The starting design is a 66-residue minibinder that lays two helices against the putative catalytic core domain of a Streptomyces MazG NTP pyrophosphohydrolase. All complexes here are modelled, and their binding outcomes are predicted rather than measured.

Target: MTTRTKQTPPPSAAGPGPAEEDVWETILRLARRFDAHEDARGLDQAEQWTLQVLKIAEETGEASQAVIGARGTNPRKGDSHTWQDVLAEVADVIITGMVALARMRPDDAEQYLRRQLAAKAAKFLPGAPAADRPSPKEPA

Starting design: QYSLDFKNDEELFDKFDEVHDRFKKVLKKYQDGKITKEEKKFIIYALELNAKHLKRIVELEIEENN

Predicted starting complex, target first:
Amino acid sequence: MTTRTKQTPPPSAAGPGPAEEDVWETILRLARRFDAHEDARGLDQAEQWTLQVLKIAEETGEASQAVIGARGTNPRKGDSHTWQDVLAEVADVIITGMVALARMRPDDAEQYLRRQLAAKAAKFLPGAPAADRPSPKEPA
Amino acid sequence: QYSLDFKNDEELFDKFDEVHDRFKKVLKKYQDGKITKEEKKFIIYALELNAKHLKRIVELEIEENN
Repeated sequence: MTTRTKQTPPPSAAGPGPAEEDVWETILRLARRFDAHEDARGLDQAEQWTLQVLKIAEETGEASQAVIGARGTNPRKGDSHTWQDVLAEVADVIITGMVALARMRPDDAEQYLRRQLAAKAAKFLPGAPAADRPSPKEPA
Repeated sequence: QYSLDFKNDEELFDKFDEVHDRFKKVLKKYQDGKITKEEKKFIIYALELNAKHLKRIVELEIEENN
């Protein structure tokens, strides 16, 4: 006669993770999971990086679907989406790009992005943007 | 057949939705190392249709301002 199995709920085995994980730590975990999966499937590094870039294109397609739906320009569907849906797809584009950086630069993706951003700011946001000196608009 | 010619916006948007769903699935097959040459040709079509879809959004904004 066998002992009756316990009818307890599954243990709450979610061990204490960090109460709050840094954004780049989460991105790196995703990147490592994708690396491991695609390595196990025999994709070489160039194929994996190319595929990650193709996913950016896929996410922009979803963003454009959401814009069409939020503007109500499909005559059959009307307002099938909201601008919150568009915002979510834009966030997915950003996340996908961050994963691309983390896969290509696993040791310093965040610092790389910060340097790229600083370079763009230096080029487009100089210390003294366009002078606001009023110029007389006198007819010739 | 991989056509980029559509009679109207409804046909374009419906075709894009269909093709885009398949594009996501084909990229997953790519991740699994199982993509075929024919599926790579499909990716080319999906990219062209994505560009046409984005182009149409801009065209509609021009028309909206009339």

The binder's first helix supplies most of the interface. Its L27 and Y30 cover target L51 and L54, F16 and H20 lie over target G61, and E10 and D14 pair with target R76. The second helix sets I57 against target V67 and I68, and E61 and E64 against target R71. Replacements always refer to the binder.

## Variant 1: G33->E

Predicted binding verdict for G33->E: much worse than the start. This loop glycine grazes target R41 and L43. The variant has no reliable pose, so it is only an inference that the loop needs glycine's small size or flexibility.

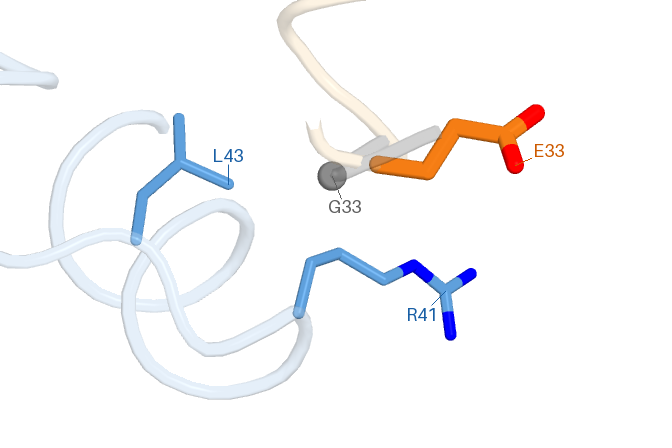
G33->E near target R41 and L43, with the old side chain gray, the new one orange and target residues blue. Here and below, any dashes link polar atoms that lie close in one sampled model; the discussion ignores those that don't recur across predictions.

## Variant 2: L27->Y

Under L27->Y, predicted affinity goes down. Leucine nestles among target L51, L54, K55 and E58. Tyrosine adds a hydrogen bond to the target L51 backbone but leaves E58, and binder Y30 loses target L54, suggesting that the larger ring disturbs the fit.

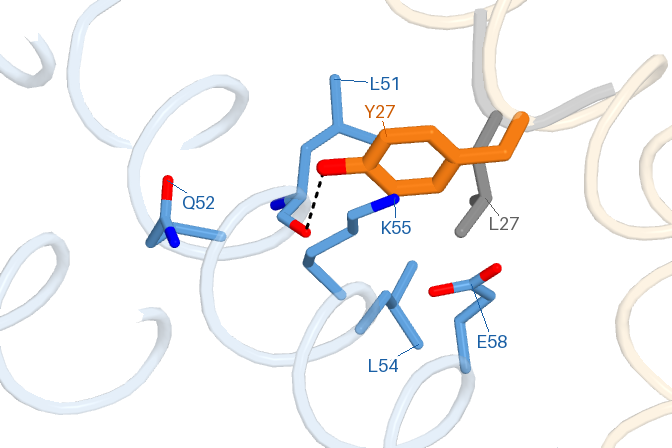
L27->Y with target L51, L54, K55 and E58.

## Variant 3: Q31->N and D32->I

According to the prediction, the Q31->N, D32->I variant binds far worse than the current lead. Late in the first helix, Q31 originally hydrogen-bonds to target E38, and D32 to target H37. A shorter amide and a nonpolar side chain could break both links, but no dependable pose shows this.

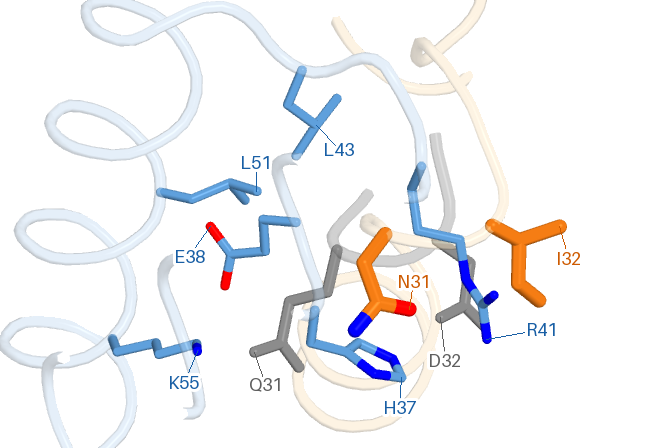
Q31->N and D32->I with target H37, E38, L51 and K55.

## Variant 4: F16->S and K24->N

The F16->S, K24->N variant is predicted to perform worse than the current lead. F16 rests on target G61 and Q65, while K24 lies along target E58 and forms a salt bridge with E62. Losing either the ring or the charge could matter; the variant's placement is uncertain.

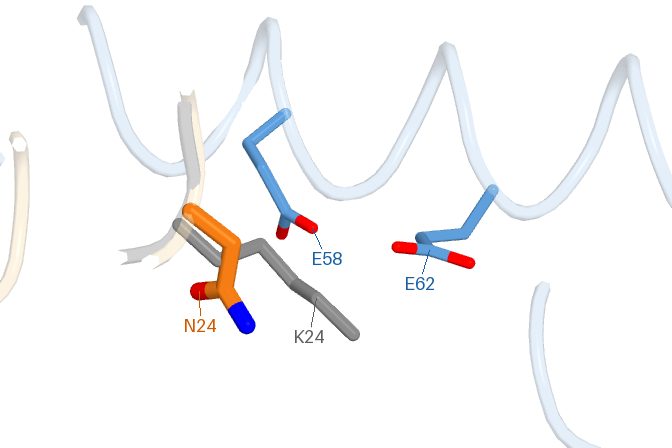
K24->N with target E58 and E62.

## Variant 5: Q31->Y

Swapped into the current lead, Q31->Y impairs predicted binding. Glutamine fits between target E38, L51 and K55, hydrogen-bonding to the glutamate. A rigid ring may be too bulky here, although the new pose is too unsure to tell.

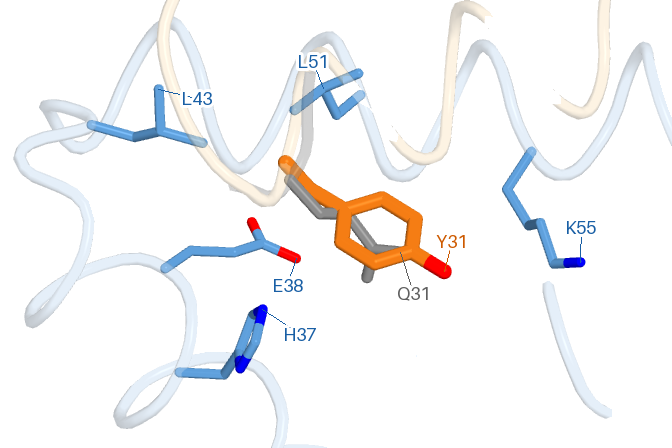
Q31->Y with target H37, E38, L51 and K55.

## Variant 6: E39->D

Predicted binding verdict for E39->D: improved, and the replacement is kept. Neither acid at this second-helix position touches the target consistently. Binder Y30, however, gains contact with target L43 and E47, including a hydrogen bond to the latter's backbone, so the benefit may be indirect.

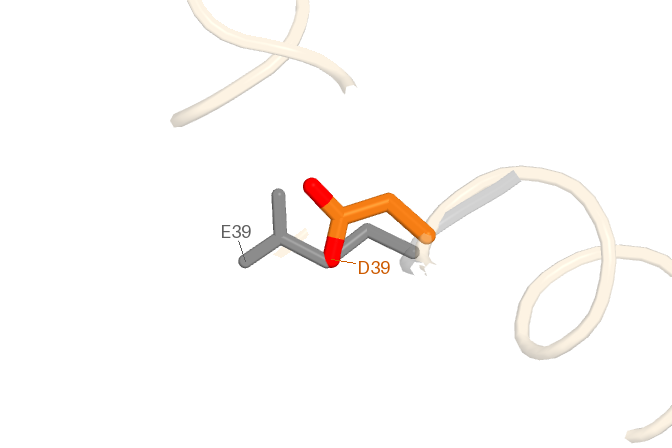
E39->D, with no target residue close enough to draw.

## Variant 7: V58->A

Under V58->A, computed affinity goes up, and A58 joins D39 in the current lead. The replacement trims a second-helix side chain that has no lasting target contact before or after. Alanine favors helices more than valine does, but the contacts do not explain the gain.

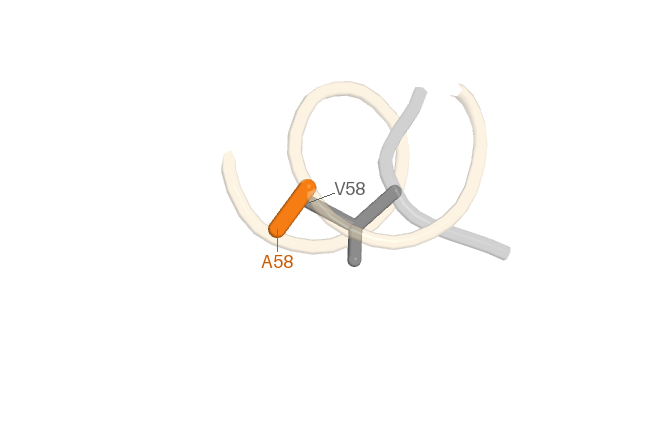
V58->A, with no target residue within drawing range.

## Variant 8: Y30->N

According to the prediction, Y30->N binds far worse than the current lead. Tyrosine spans target L43, E47, L51 and L54 and hydrogen-bonds to the E47 backbone. Asparagine reaches only target L51, and is probably too small and polar to cover this leucine-rich patch.

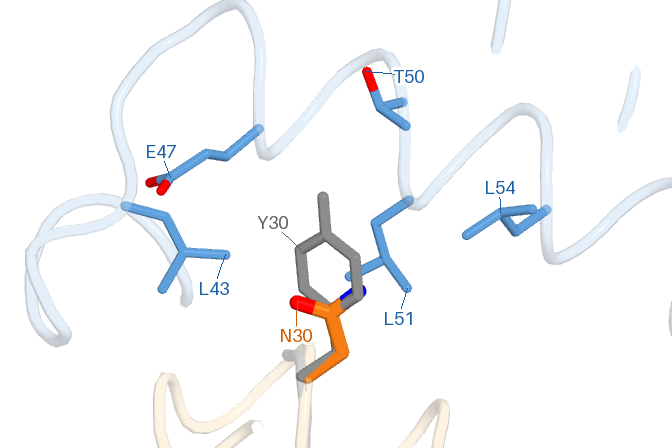
Y30->N with target L43, E47, L51 and L54.

## Variant 9: K28->R and L60->Y

The K28->R, L60->Y variant is expected to perform worse than the current lead. In the first helix, arginine loses lysine's faint contact with target H37. In the second, tyrosine leans on target T73, which leucine only brushes. These small shifts do not account for the decline.

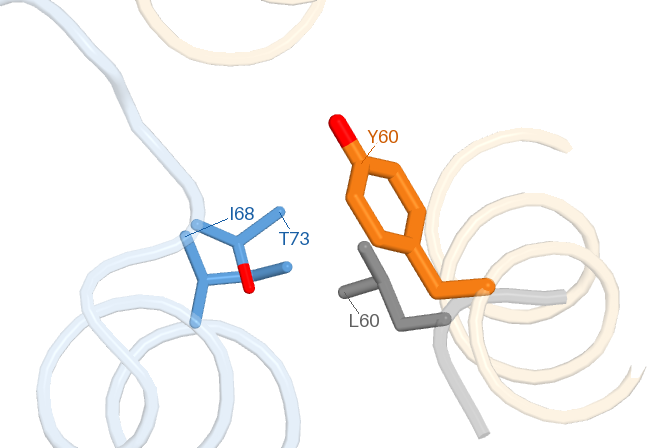
L60->Y with target I68 and T73.

## Variant 10: N8->D

Introduced into the current lead, N8->D leaves predicted binding about the same and is not kept. Neither loop residue engages the target steadily. Binder E10 loses contact with target P75, apparently at little cost.

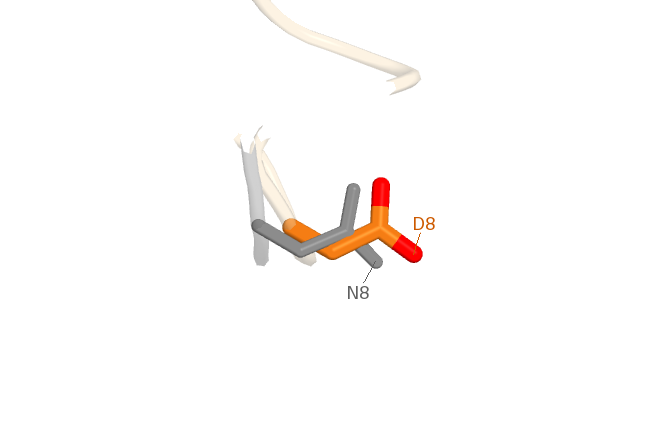
N8->D, with no target residue near enough to show.

## Variant 11: D14->E and Y30->F

Computed binding verdict for D14->E with Y30->F: steady, so the current lead stays. Glutamate only skims target R76, giving up aspartate's salt bridge. Phenylalanine still covers target L43, E47, L51 and L54 without the backbone hydrogen bond, suggesting that the ring matters more than the hydroxyl.

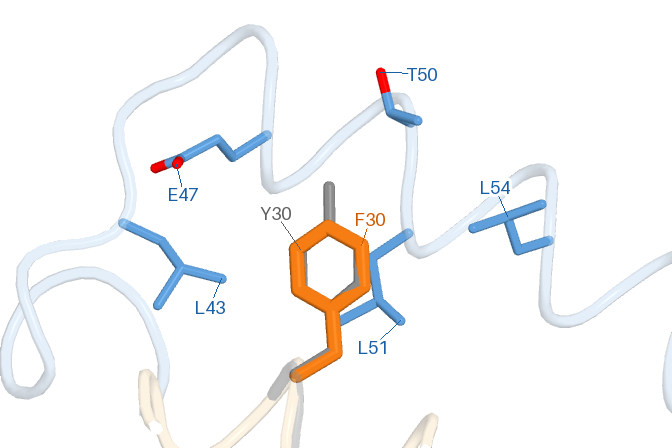
Y30->F with target L43, E47, L51 and L54.

## Variant 12: F16->L

Under F16->L, predicted affinity drops sharply. Leucine loses target G61 and scarcely reaches Q65. Binder H20 trades its hydrogen bond to the target E58 backbone for one to E62, binder E10 leaves target P75, and binder H53 gains target I68. Glycine leaves a flat spot on the target helix, which a broad ring plausibly covers better than a branched chain.

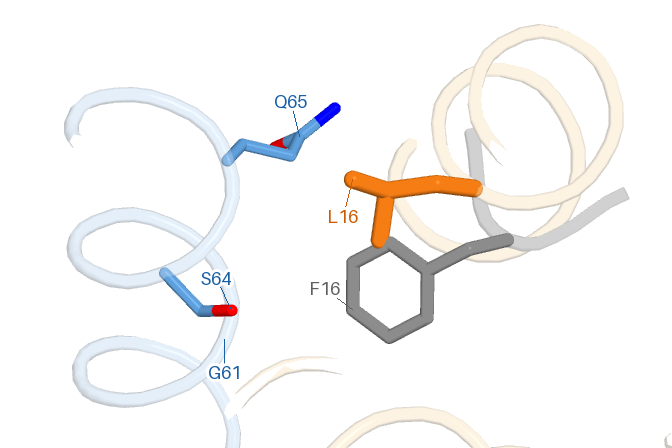
F16->L with target G61, S64 and Q65.

## Variant 13: F16->H and Q31->E

According to the prediction, the F16->H, Q31->E variant binds far worse than the current lead. Histidine still meets target G61 and Q65 but is more polar than phenylalanine. Glutamate gains a salt bridge to target K55 while replacing the hydrogen bond to target E38 with a close like charge. Either could hurt, despite a new hydrogen bond from binder H20 to target E58.

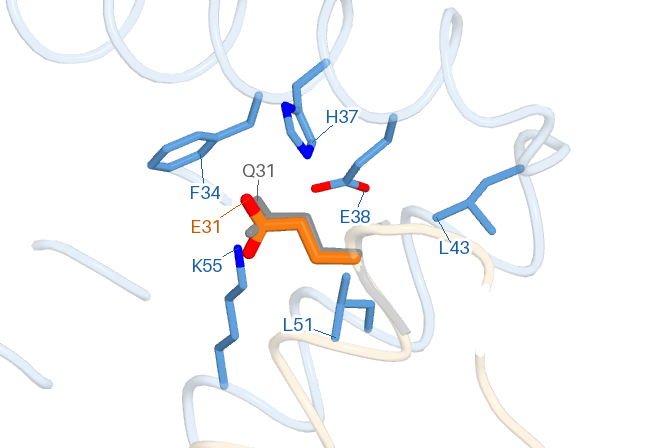
Q31->E with target H37, E38, L51 and K55.

## Variant 14: D9->E and N50->L

The D9->E, N50->L variant is predicted to outperform the current lead, and both replacements carry forward. First-helix position 9, previously without steady contact, now grazes target T73. In the second helix, leucine exchanges asparagine's hydrogen bond to the target A57 backbone for nonpolar contact with that alanine, and binder H53 gains target I68. Burying the alanine may help, but neither replacement is tested alone.

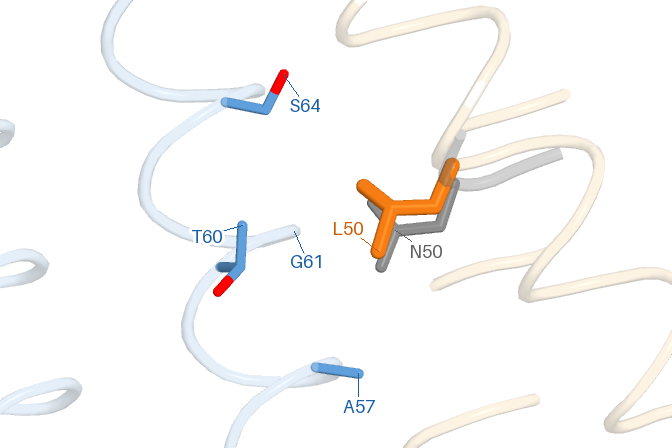
N50->L with target A57, T60, G61 and S64.

## Variant 15: Y30->F

Swapped into the current lead, Y30->F does not appreciably alter modelled binding, and tyrosine stays. The ring retains target L43, E47, L51 and L54. Only the hydrogen bond to the target E47 backbone disappears, so that bond seems dispensable.

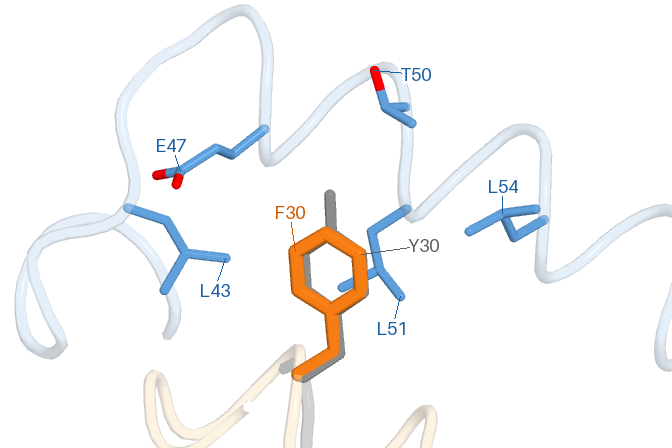
Y30->F beside target L43, E47, L51 and L54.

## Variant 16: K24->M and L50->Y

Predicted binding verdict for K24->M with L50->Y: much worse. Methionine stays against target E58 but cannot keep lysine's salt bridge to E62. Tyrosine extends beyond target A57 to E58 and G61, and binder H20 loses its hydrogen bond to the target backbone. Lost charge pairing, crowding or both may be responsible.

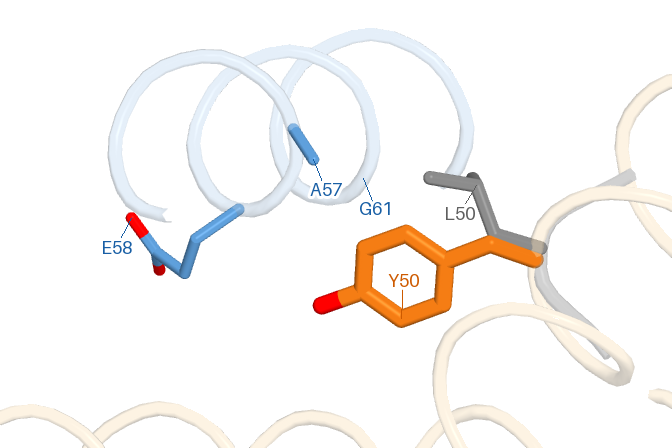
L50->Y with target A57, E58 and G61.

## Variant 17: Y30->F and Q31->E

Under Y30->F and Q31->E, expected affinity holds steady, and neither is kept. Phenylalanine leaves target E47 but still covers the leucines. Glutamate again loses the hydrogen bond to target E38, and its salt bridge to target K55 may offset the repulsion. This points toward F16->H as the liability in variant 13, though the backgrounds differ.

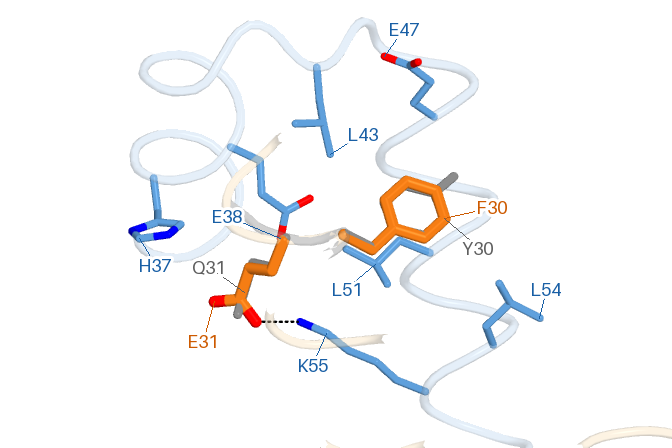
Q31->E and Y30->F with target E38, L43, L51, L54 and K55.

## Variant 18: H20->W and E64->A

According to the prediction, the H20->W, E64->A variant binds much like the current lead, which stays. Tryptophan preserves the hydrogen bond to the target E58 backbone and contact with G61, exchanging target E62 for Q65. Alanine drops a salt bridge to target R71, while binder I43 and L50 lose target L54 and A57, respectively. The replacements may each be tolerated or may cancel out.

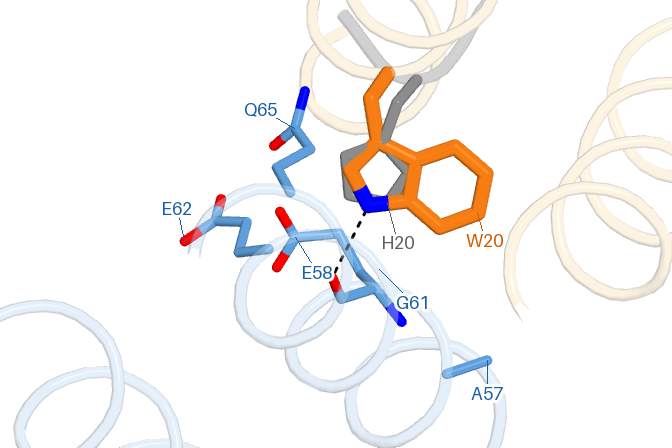
H20->W with target E58, G61, E62 and Q65.

## Variant 19: L27->S

The L27->S variant is predicted to perform worse than the current lead. Serine hydrogen-bonds to target E58 but gives up leucine's fit against L51, L54 and K55, and binder Y30 loses target L54. As with tyrosine here, a new hydrogen bond seems poor compensation for a well-matched nonpolar shape.

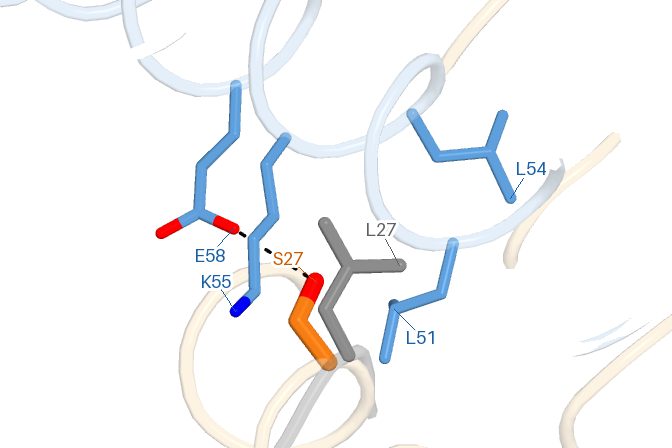
L27->S with target L51, L54, K55 and E58.

## Final design

The best design is variant 14, carrying D9->E, E39->D, N50->L and V58->A. It is predicted to bind far better than the start, with a confidently modelled interface.

Final sequence: QYSLDFKNEEELFDKFDEVHDRFKKVLKKYQDGKITKEDKKFIIYALELLAKHLKRIAELEIEENN

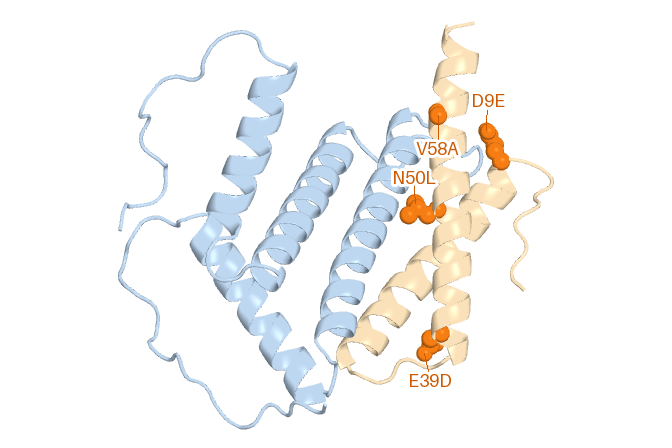
The final complex, with the target pale blue, the binder pale orange and side chains that differ from the start as orange spheres.

## What the target wants

The predictions favor nonpolar anchors on the binder's first helix: phenylalanine at 16 over target G61 and Q65, leucine at 27 beside target L51 and L54, and tyrosine or phenylalanine at 30 across the leucine patch. Polar links surround them, from binder K24 to target E62, Q31 to target E38 and D32 to target H37. Binder acids face target R71 and R76, though variants lacking one such bridge hold level.

On the second helix, the predictions favor leucine at 50 against target A57, tested only together with binder E9, and the shorter D39 and A58 away from direct contact. They disfavor glutamate in place of binder G33, leucine and probably histidine at 16, serine or tyrosine at 27, asparagine at 30 and tyrosine at 31. At the anchors, they favor preserving a close nonpolar fit over adding hydrogen bonds.